The target was a DUF952 domain-containing protein.

Target sequence: MIRKLLEIDLLFTLIRKEDWKAFSESGIFEPDSLEEQGYIQCFLGSQIQEAANSFFSKENDLLLIVIDPLRLQVPIKHEKEGDQTYPNVYGSFSIDAIIDRIVLRKGKKGDFSVKVKHFD

Starting nanobody (VHH) sequence: QVQLVESGGGMVQPGGSLRLSCAASGFTFSTSHMSWVRRAPGKGPEWVSDIRGDGDTTYYADSVKGRFTISRDNAKNTLYLQMNSLKPEDTALYYCVKIFTTYYGTRESWGQGTQVTVSS

All structures and changes in binding described here were computed, and none was measured.

The first step introduced T106Q into CDR3 of the starting nanobody, which served as the template until a variant outranked it. T106 lay against target L6 and hydrogen-bonded to its backbone. Swapped into the template, the mutation was predicted to impair binding and was not kept. The variant could not be placed reliably on the target. A longer amide side chain may have fitted poorly where the compact threonine met the target's N-terminal loop.

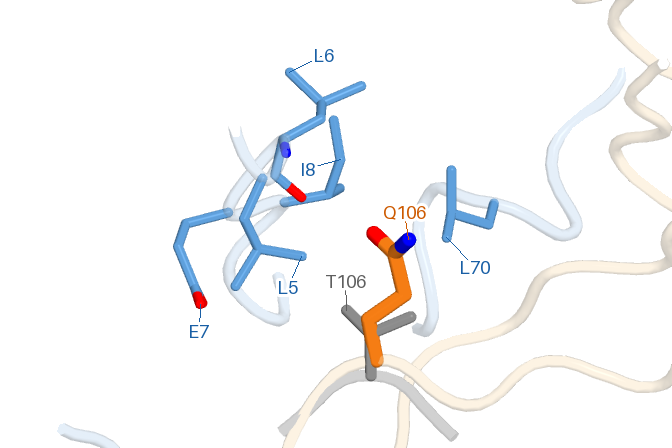
T106Q near target L5, L6, E7, I8 and L70, with the old side chain gray, the new one orange and target residues blue. Here and below, any dashes link polar atoms that lie close in one sampled model; the text goes by what most predictions agree on, which may be fewer bonds.

The next step, F100K, replaced a CDR3 phenylalanine that only grazed target D68, L70 and R71. Set against the template, the variant was far inferior in predicted binding, and no dependable pose emerged. Such light contacts did not explain so large a loss. The aromatic ring may instead have supported the shape of CDR3.

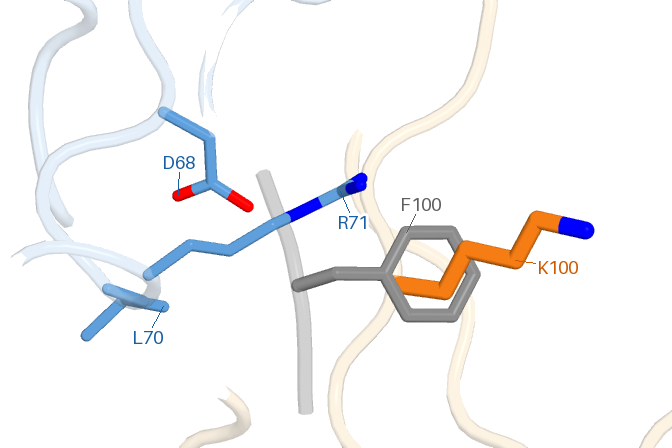
F100K overlaid on the template pose, with target D68, L70 and R71.

In CDR1, H33L changed a histidine that rested on target L70 and shared a backbone-to-backbone hydrogen bond with it. The mutant was expected to bind much less avidly than the template, and its position on the target was uncertain. Although leucine is a natural partner for another leucine, its forked, nonpolar end may have suited a site so close to polar backbone groups poorly.

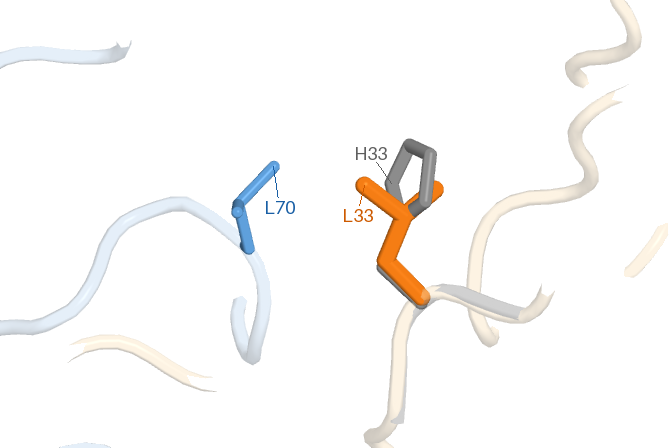
H33L overlaid on the template pose, with target L70.

T28D placed an aspartate at a CDR1 position where threonine made only marginal contact with target D96. The change sharply weakened modelled binding and left no trustworthy picture of the complex. Repulsion between the neighbouring carboxylates could have contributed, as could the loss of threonine's branched shape.

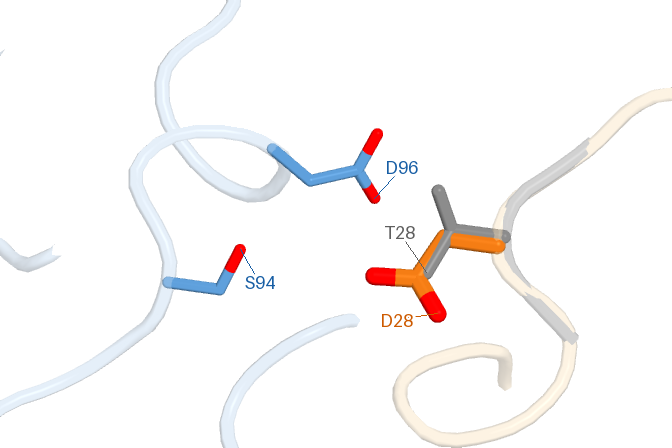
T28D overlaid on the template pose, with target S94 and D96.

Y59R exchanged a CDR2 tyrosine, which packed against target L5, for arginine. In comparison with the template, computed binding was much poorer, and the new contacts could not be assigned. An aromatic face was probably a better partner for leucine than a flexible cation, particularly beside a target segment that already carried the positive charges of R3 and K4.

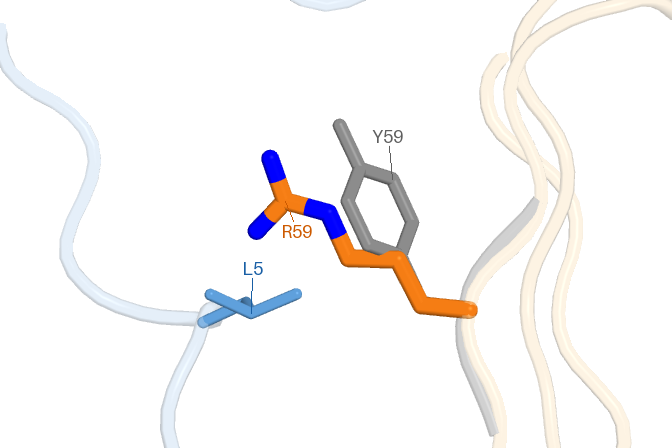
Y59R overlaid on the template pose, with target L5.

F100N put a small, neutral amide in place of the CDR3 ring that brushed target D68, L70 and R71. This mutant was predicted to bind far less avidly than the template and had no well-defined pose. Since a neutral residue fared badly as well as lysine, removal of the phenylalanine seemed a likelier cause than added charge.

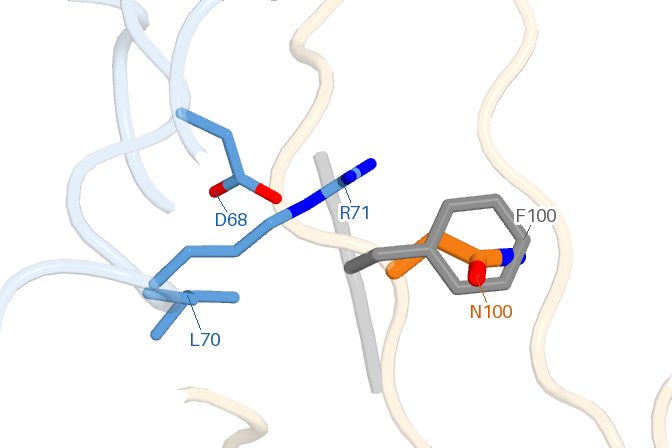
F100N overlaid on the template pose, with target D68, L70 and R71.

H33T substituted threonine for the CDR1 histidine that met target L70 through both packing and a main-chain hydrogen bond. Introduced into the template, the mutation boosted predicted binding and was carried forward. T33 preserved those interactions and added a hydrogen bond to the L70 backbone. Threonine plausibly suited the site because it holds a hydroxyl close to the main chain, which neither histidine nor leucine can do, while still offering a methyl group for packing.

Contacts also shifted elsewhere. Binder V37 now packed against target M1, binder D62 formed a salt bridge with target K4, and binder T101 hydrogen-bonded to the backbone of target I8. Meanwhile, binder T31 lost its packing against target R71, and binder T106 gave up its packing and hydrogen bond with target L6. The gain may therefore have reflected this wider adjustment as well as the local bond.

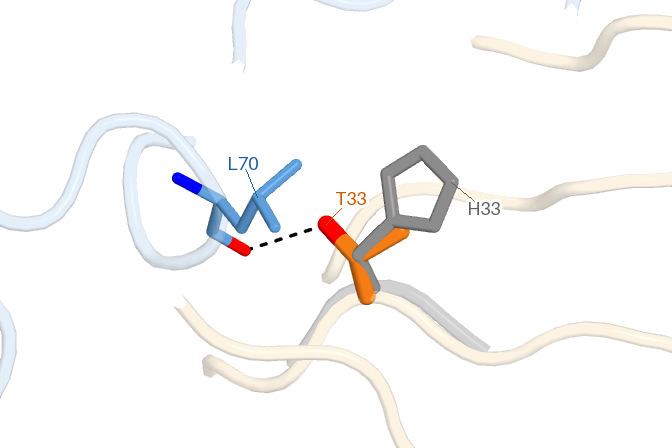
H33T shown beside target L70.

On the new template, S35W enlarged a CDR1 serine that hydrogen-bonded to target R3. The variant proved far inferior in modelled binding, with no credible placement on the target. Tryptophan removed the hydroxyl, and its bulky ring system probably crowded the space occupied by the target's arginine.

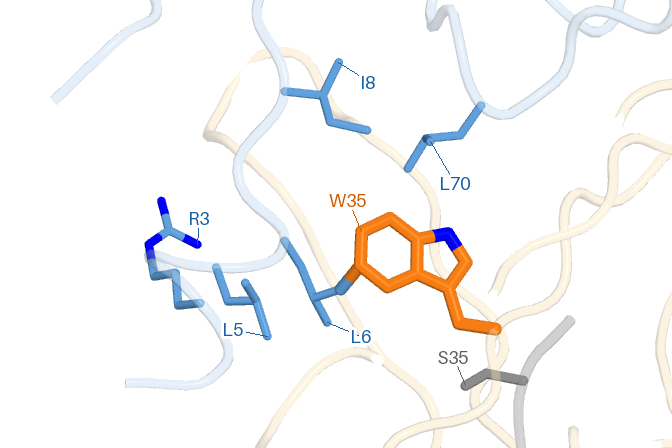
S35W shown with target R3, L5, L6, I8 and L70.

R52Y altered the CDR2 arginine that hydrogen-bonded to the backbone of target P69 and L72. The mutant was expected to bind much more weakly than the template, and its contacts remained unresolved. Arginine offers hydrogen-bond donors at the end of a long, flexible chain, and a rigid tyrosine presumably could not reach the carbonyls of this target loop in the same way.

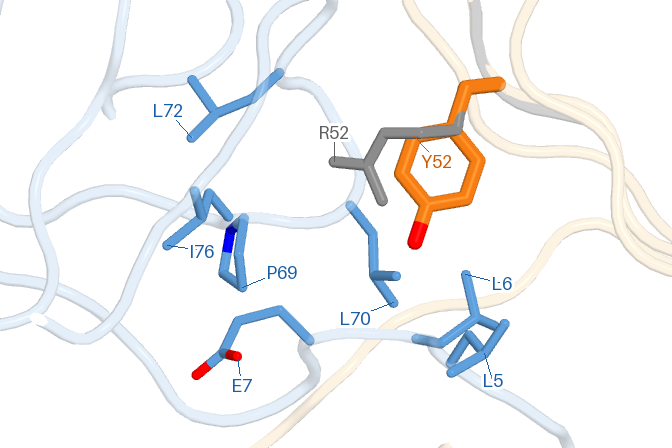
R52Y overlaid on the template pose, with target residues including L6, P69, L70 and L72.

Y103L replaced a CDR3 tyrosine that lay against target L10 and V66 and hydrogen-bonded to target D100. Placed in the template, it severely impaired predicted binding, and no reliable complex was obtained. Leucine retained hydrophobic character but lacked the flat ring and the hydroxyl, a combination that appeared well matched to a nonpolar patch bordered by an aspartate.

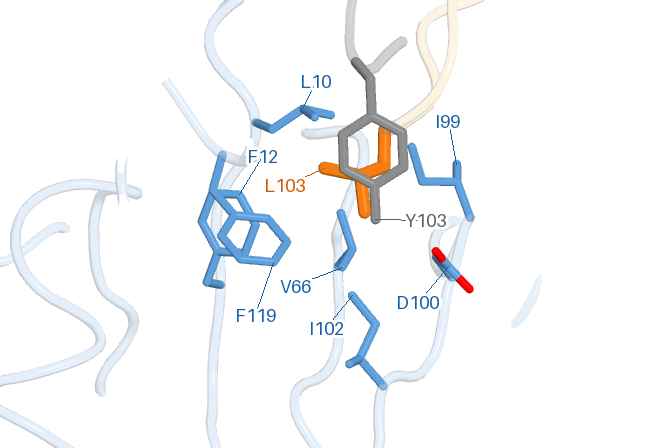
Y103L overlaid on the template pose, with target residues including L10, V66, D100 and F119.

With R52L, an aliphatic side chain took the place of the arginine bonded to the main chain of target P69 and L72. Judged against the template, computed binding was greatly inferior, and the pose was indeterminate. A leucine side chain cannot donate hydrogen bonds, so the result supported the inference that this position needed a donor with long reach.

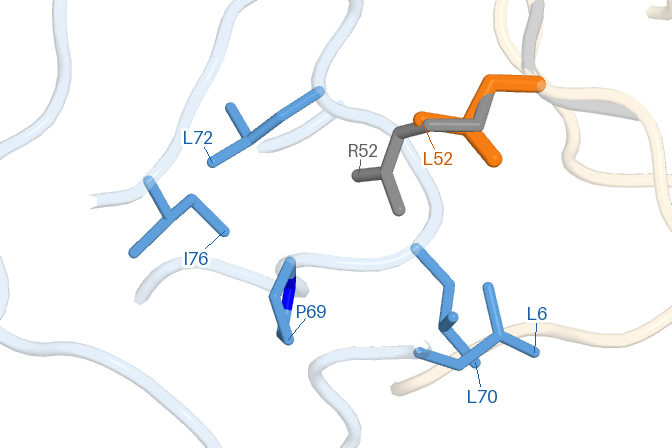
R52L overlaid on the template pose, with target L6, P69, L70, L72 and I76.

T28S removed just a methyl group from the CDR1 threonine that skimmed target D96. The mutant was predicted to bind far less avidly than the template and could not be positioned with confidence. The slight contact did not account for this. Because serine is uncharged, repulsion could not be the common cause of the T28D and T28S losses, and threonine's β-branch may have helped to organize CDR1.

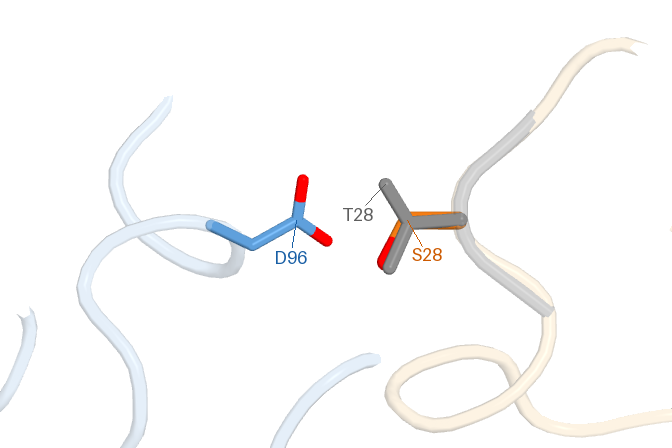
T28S overlaid on the template pose, with target D96.

In CDR2, D54S converted an aspartate that packed against target Q73 into serine. The change improved predicted binding and joined H33T in the template. S54 still lay against Q73, and binder framework residue W47 gained packing with target I2. The local contacts offered no clear explanation, although a small neutral residue may have been cheaper to shield from water than a carboxylate with no salt-bridge partner on the target.

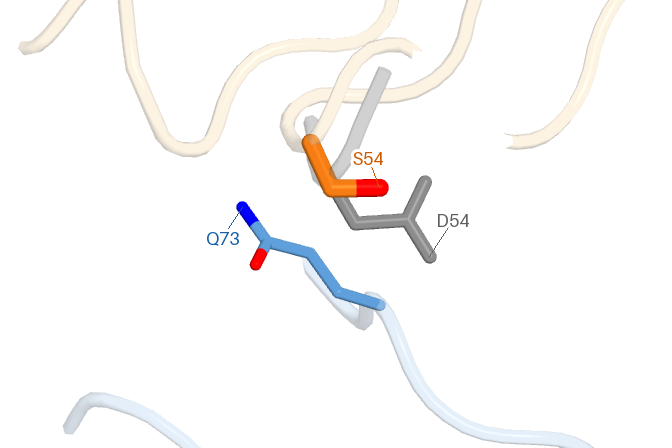
D54S shown beside target Q73.

S32P was then made in the double mutant, at a CDR1 serine in faint contact with target L70. Relative to this template, the variant's modelled binding was far inferior, and no convincing pose was found. Proline restricts the backbone and removes its amide hydrogen, which may have distorted the loop immediately before binder T33 and its main-chain pairing with L70.

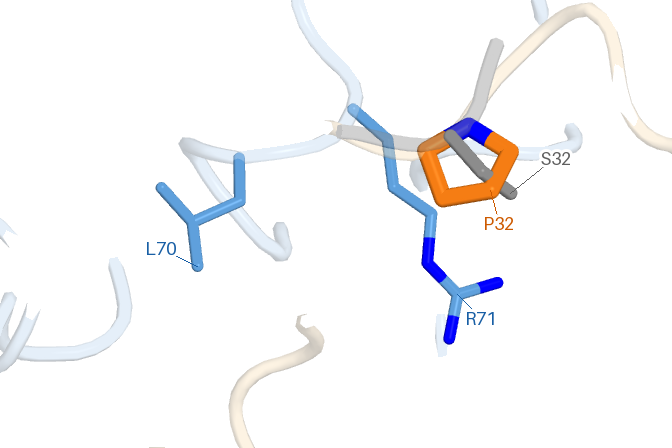
S32P shown with target L70 and R71.

T106N changed the CDR3 threonine, which by now only lightly touched target I8 and L70. The mutant was expected to bind much less tightly than the template, and its interface could not be defined. The earlier bond to target L6 was already absent, so its loss could not be the cause. Together with T106Q, the result suggested that threonine's compact, branched shape served the loop better than an amide did.

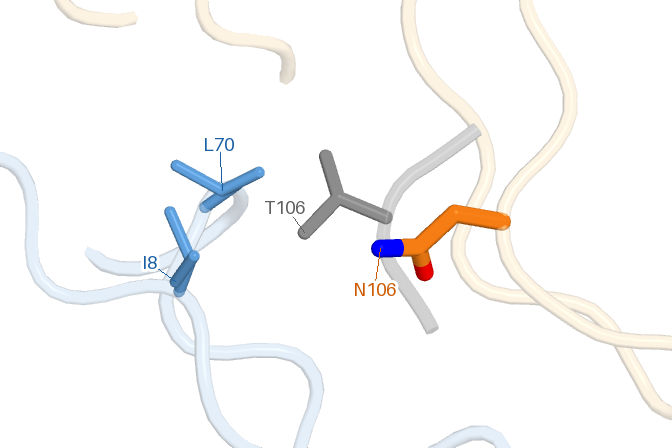
T106N overlaid on the template pose, with target I8 and L70.

Y103T shortened the CDR3 tyrosine, which in this template packed against target L10, V66 and F119 and hydrogen-bonded to target D100. The mutation greatly reduced computed binding and gave no secure pose. Threonine kept a hydroxyl but was probably too short to reach D100 or cover the hydrophobic patch. Like leucine, it supplied only part of tyrosine's chemistry.

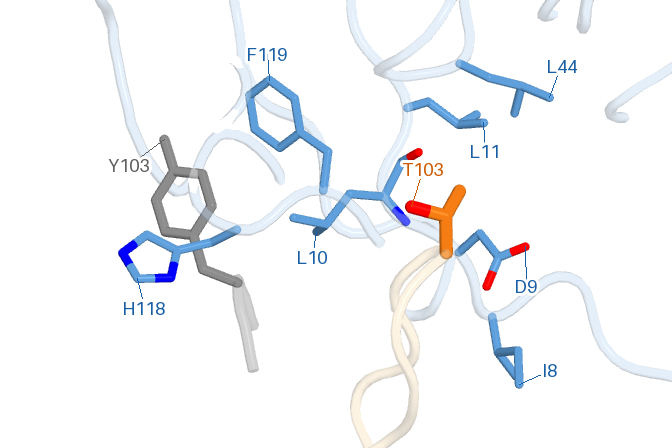
Y103T overlaid on the template pose, with target residues including I8, L10, H118 and F119.

F100L substituted leucine for the CDR3 phenylalanine at the fringe of target D68, L70 and R71. Compared with the template, the variant was much poorer in predicted binding, and its placement was unreliable. Charged, polar and aliphatic replacements had now all fared badly. The sparse target contacts did not explain this, but a structural need for the ring itself would fit each case.

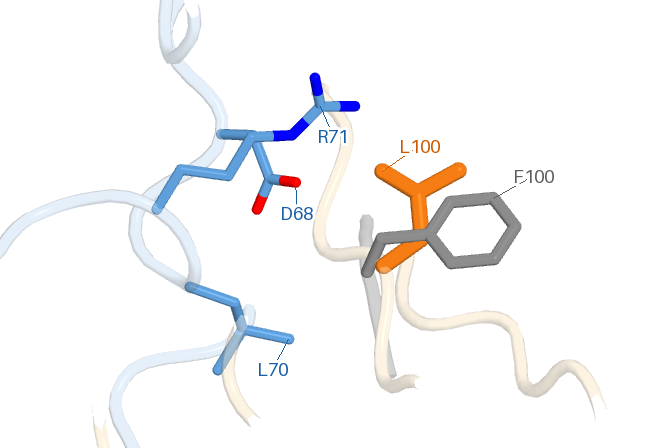
F100L overlaid on the template pose, with target D68, L70 and R71.

R52Y was repeated in the template carrying D54S, where the arginine hydrogen-bonded to the backbone of target P69 but no longer to that of L72. The mutant was again expected to bind far less avidly, and no firm pose resulted. The nearby serine had apparently not relaxed the preference for a long, flexible donor.

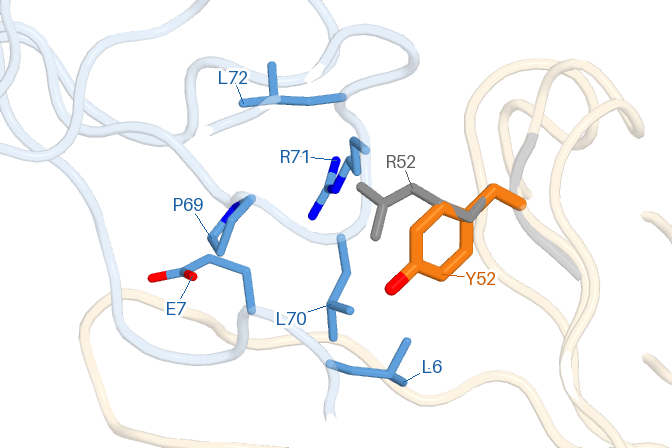
R52Y overlaid on the template pose, with target L6, E7, P69, L70, R71 and L72.

The best design overall carried H33T and D54S. Its predicted binding was far better than that of the starting nanobody, and its interface was modelled with moderate confidence.

Final sequence: QVQLVESGGGMVQPGGSLRLSCAASGFTFSTSTMSWVRRAPGKGPEWVSDIRGSGDTTYYADSVKGRFTISRDNAKNTLYLQMNSLKPEDTALYYCVKIFTTYYGTRESWGQGTQVTVSS

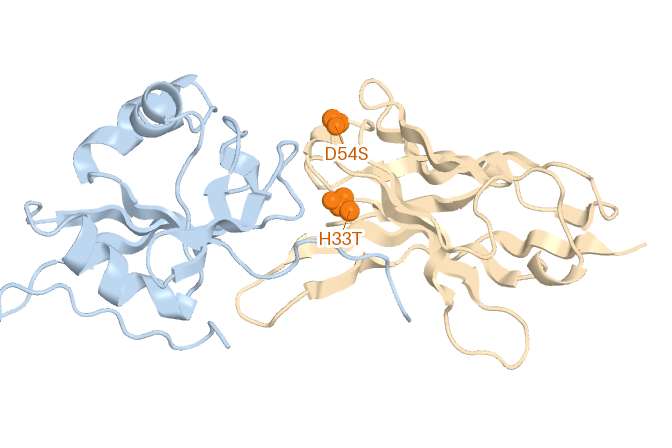
The final complex, with the target pale blue, the binder pale orange and the side chains introduced by H33T and D54S as orange spheres.

Taken together, the predictions favored a binder that engaged the target loop from D68 to Q73 largely through hydrogen bonds involving backbone groups. On the binder, this meant threonine at position 33 to pair with target L70, arginine at 52 to reach the backbone of target P69, and a small neutral serine in preference to aspartate at 54, beside target Q73. In CDR3, tyrosine was favored at 103, where it covered target L10, V66 and F119 while bonding to target D100. Binder I99 packed against target R3 and L70, and binder T101 bonded to target I8 and D68, although neither position was varied.

At the target's N-terminal segment, which mixes basic and hydrophobic residues, the predictions favored a small serine at binder position 35, next to target R3, and tyrosine at 59, which finally lay against target K4 and L6. The model also placed binder D50 and E108 in salt bridges with R3, binder D62 in one with K4, and framework V37 and W47 against the start of the target chain. These positions were untested, as was binder K65, whose positive charge lay close to that of target K4.

The predictions disfavored bulk at binder position 35, arginine at 59, leucine at 33, proline at 32, and every replacement tried for R52 or Y103. They also favored retaining binder T28, F100 and T106, where even conservative mutations were costly in templates in which those residues made little contact with the target.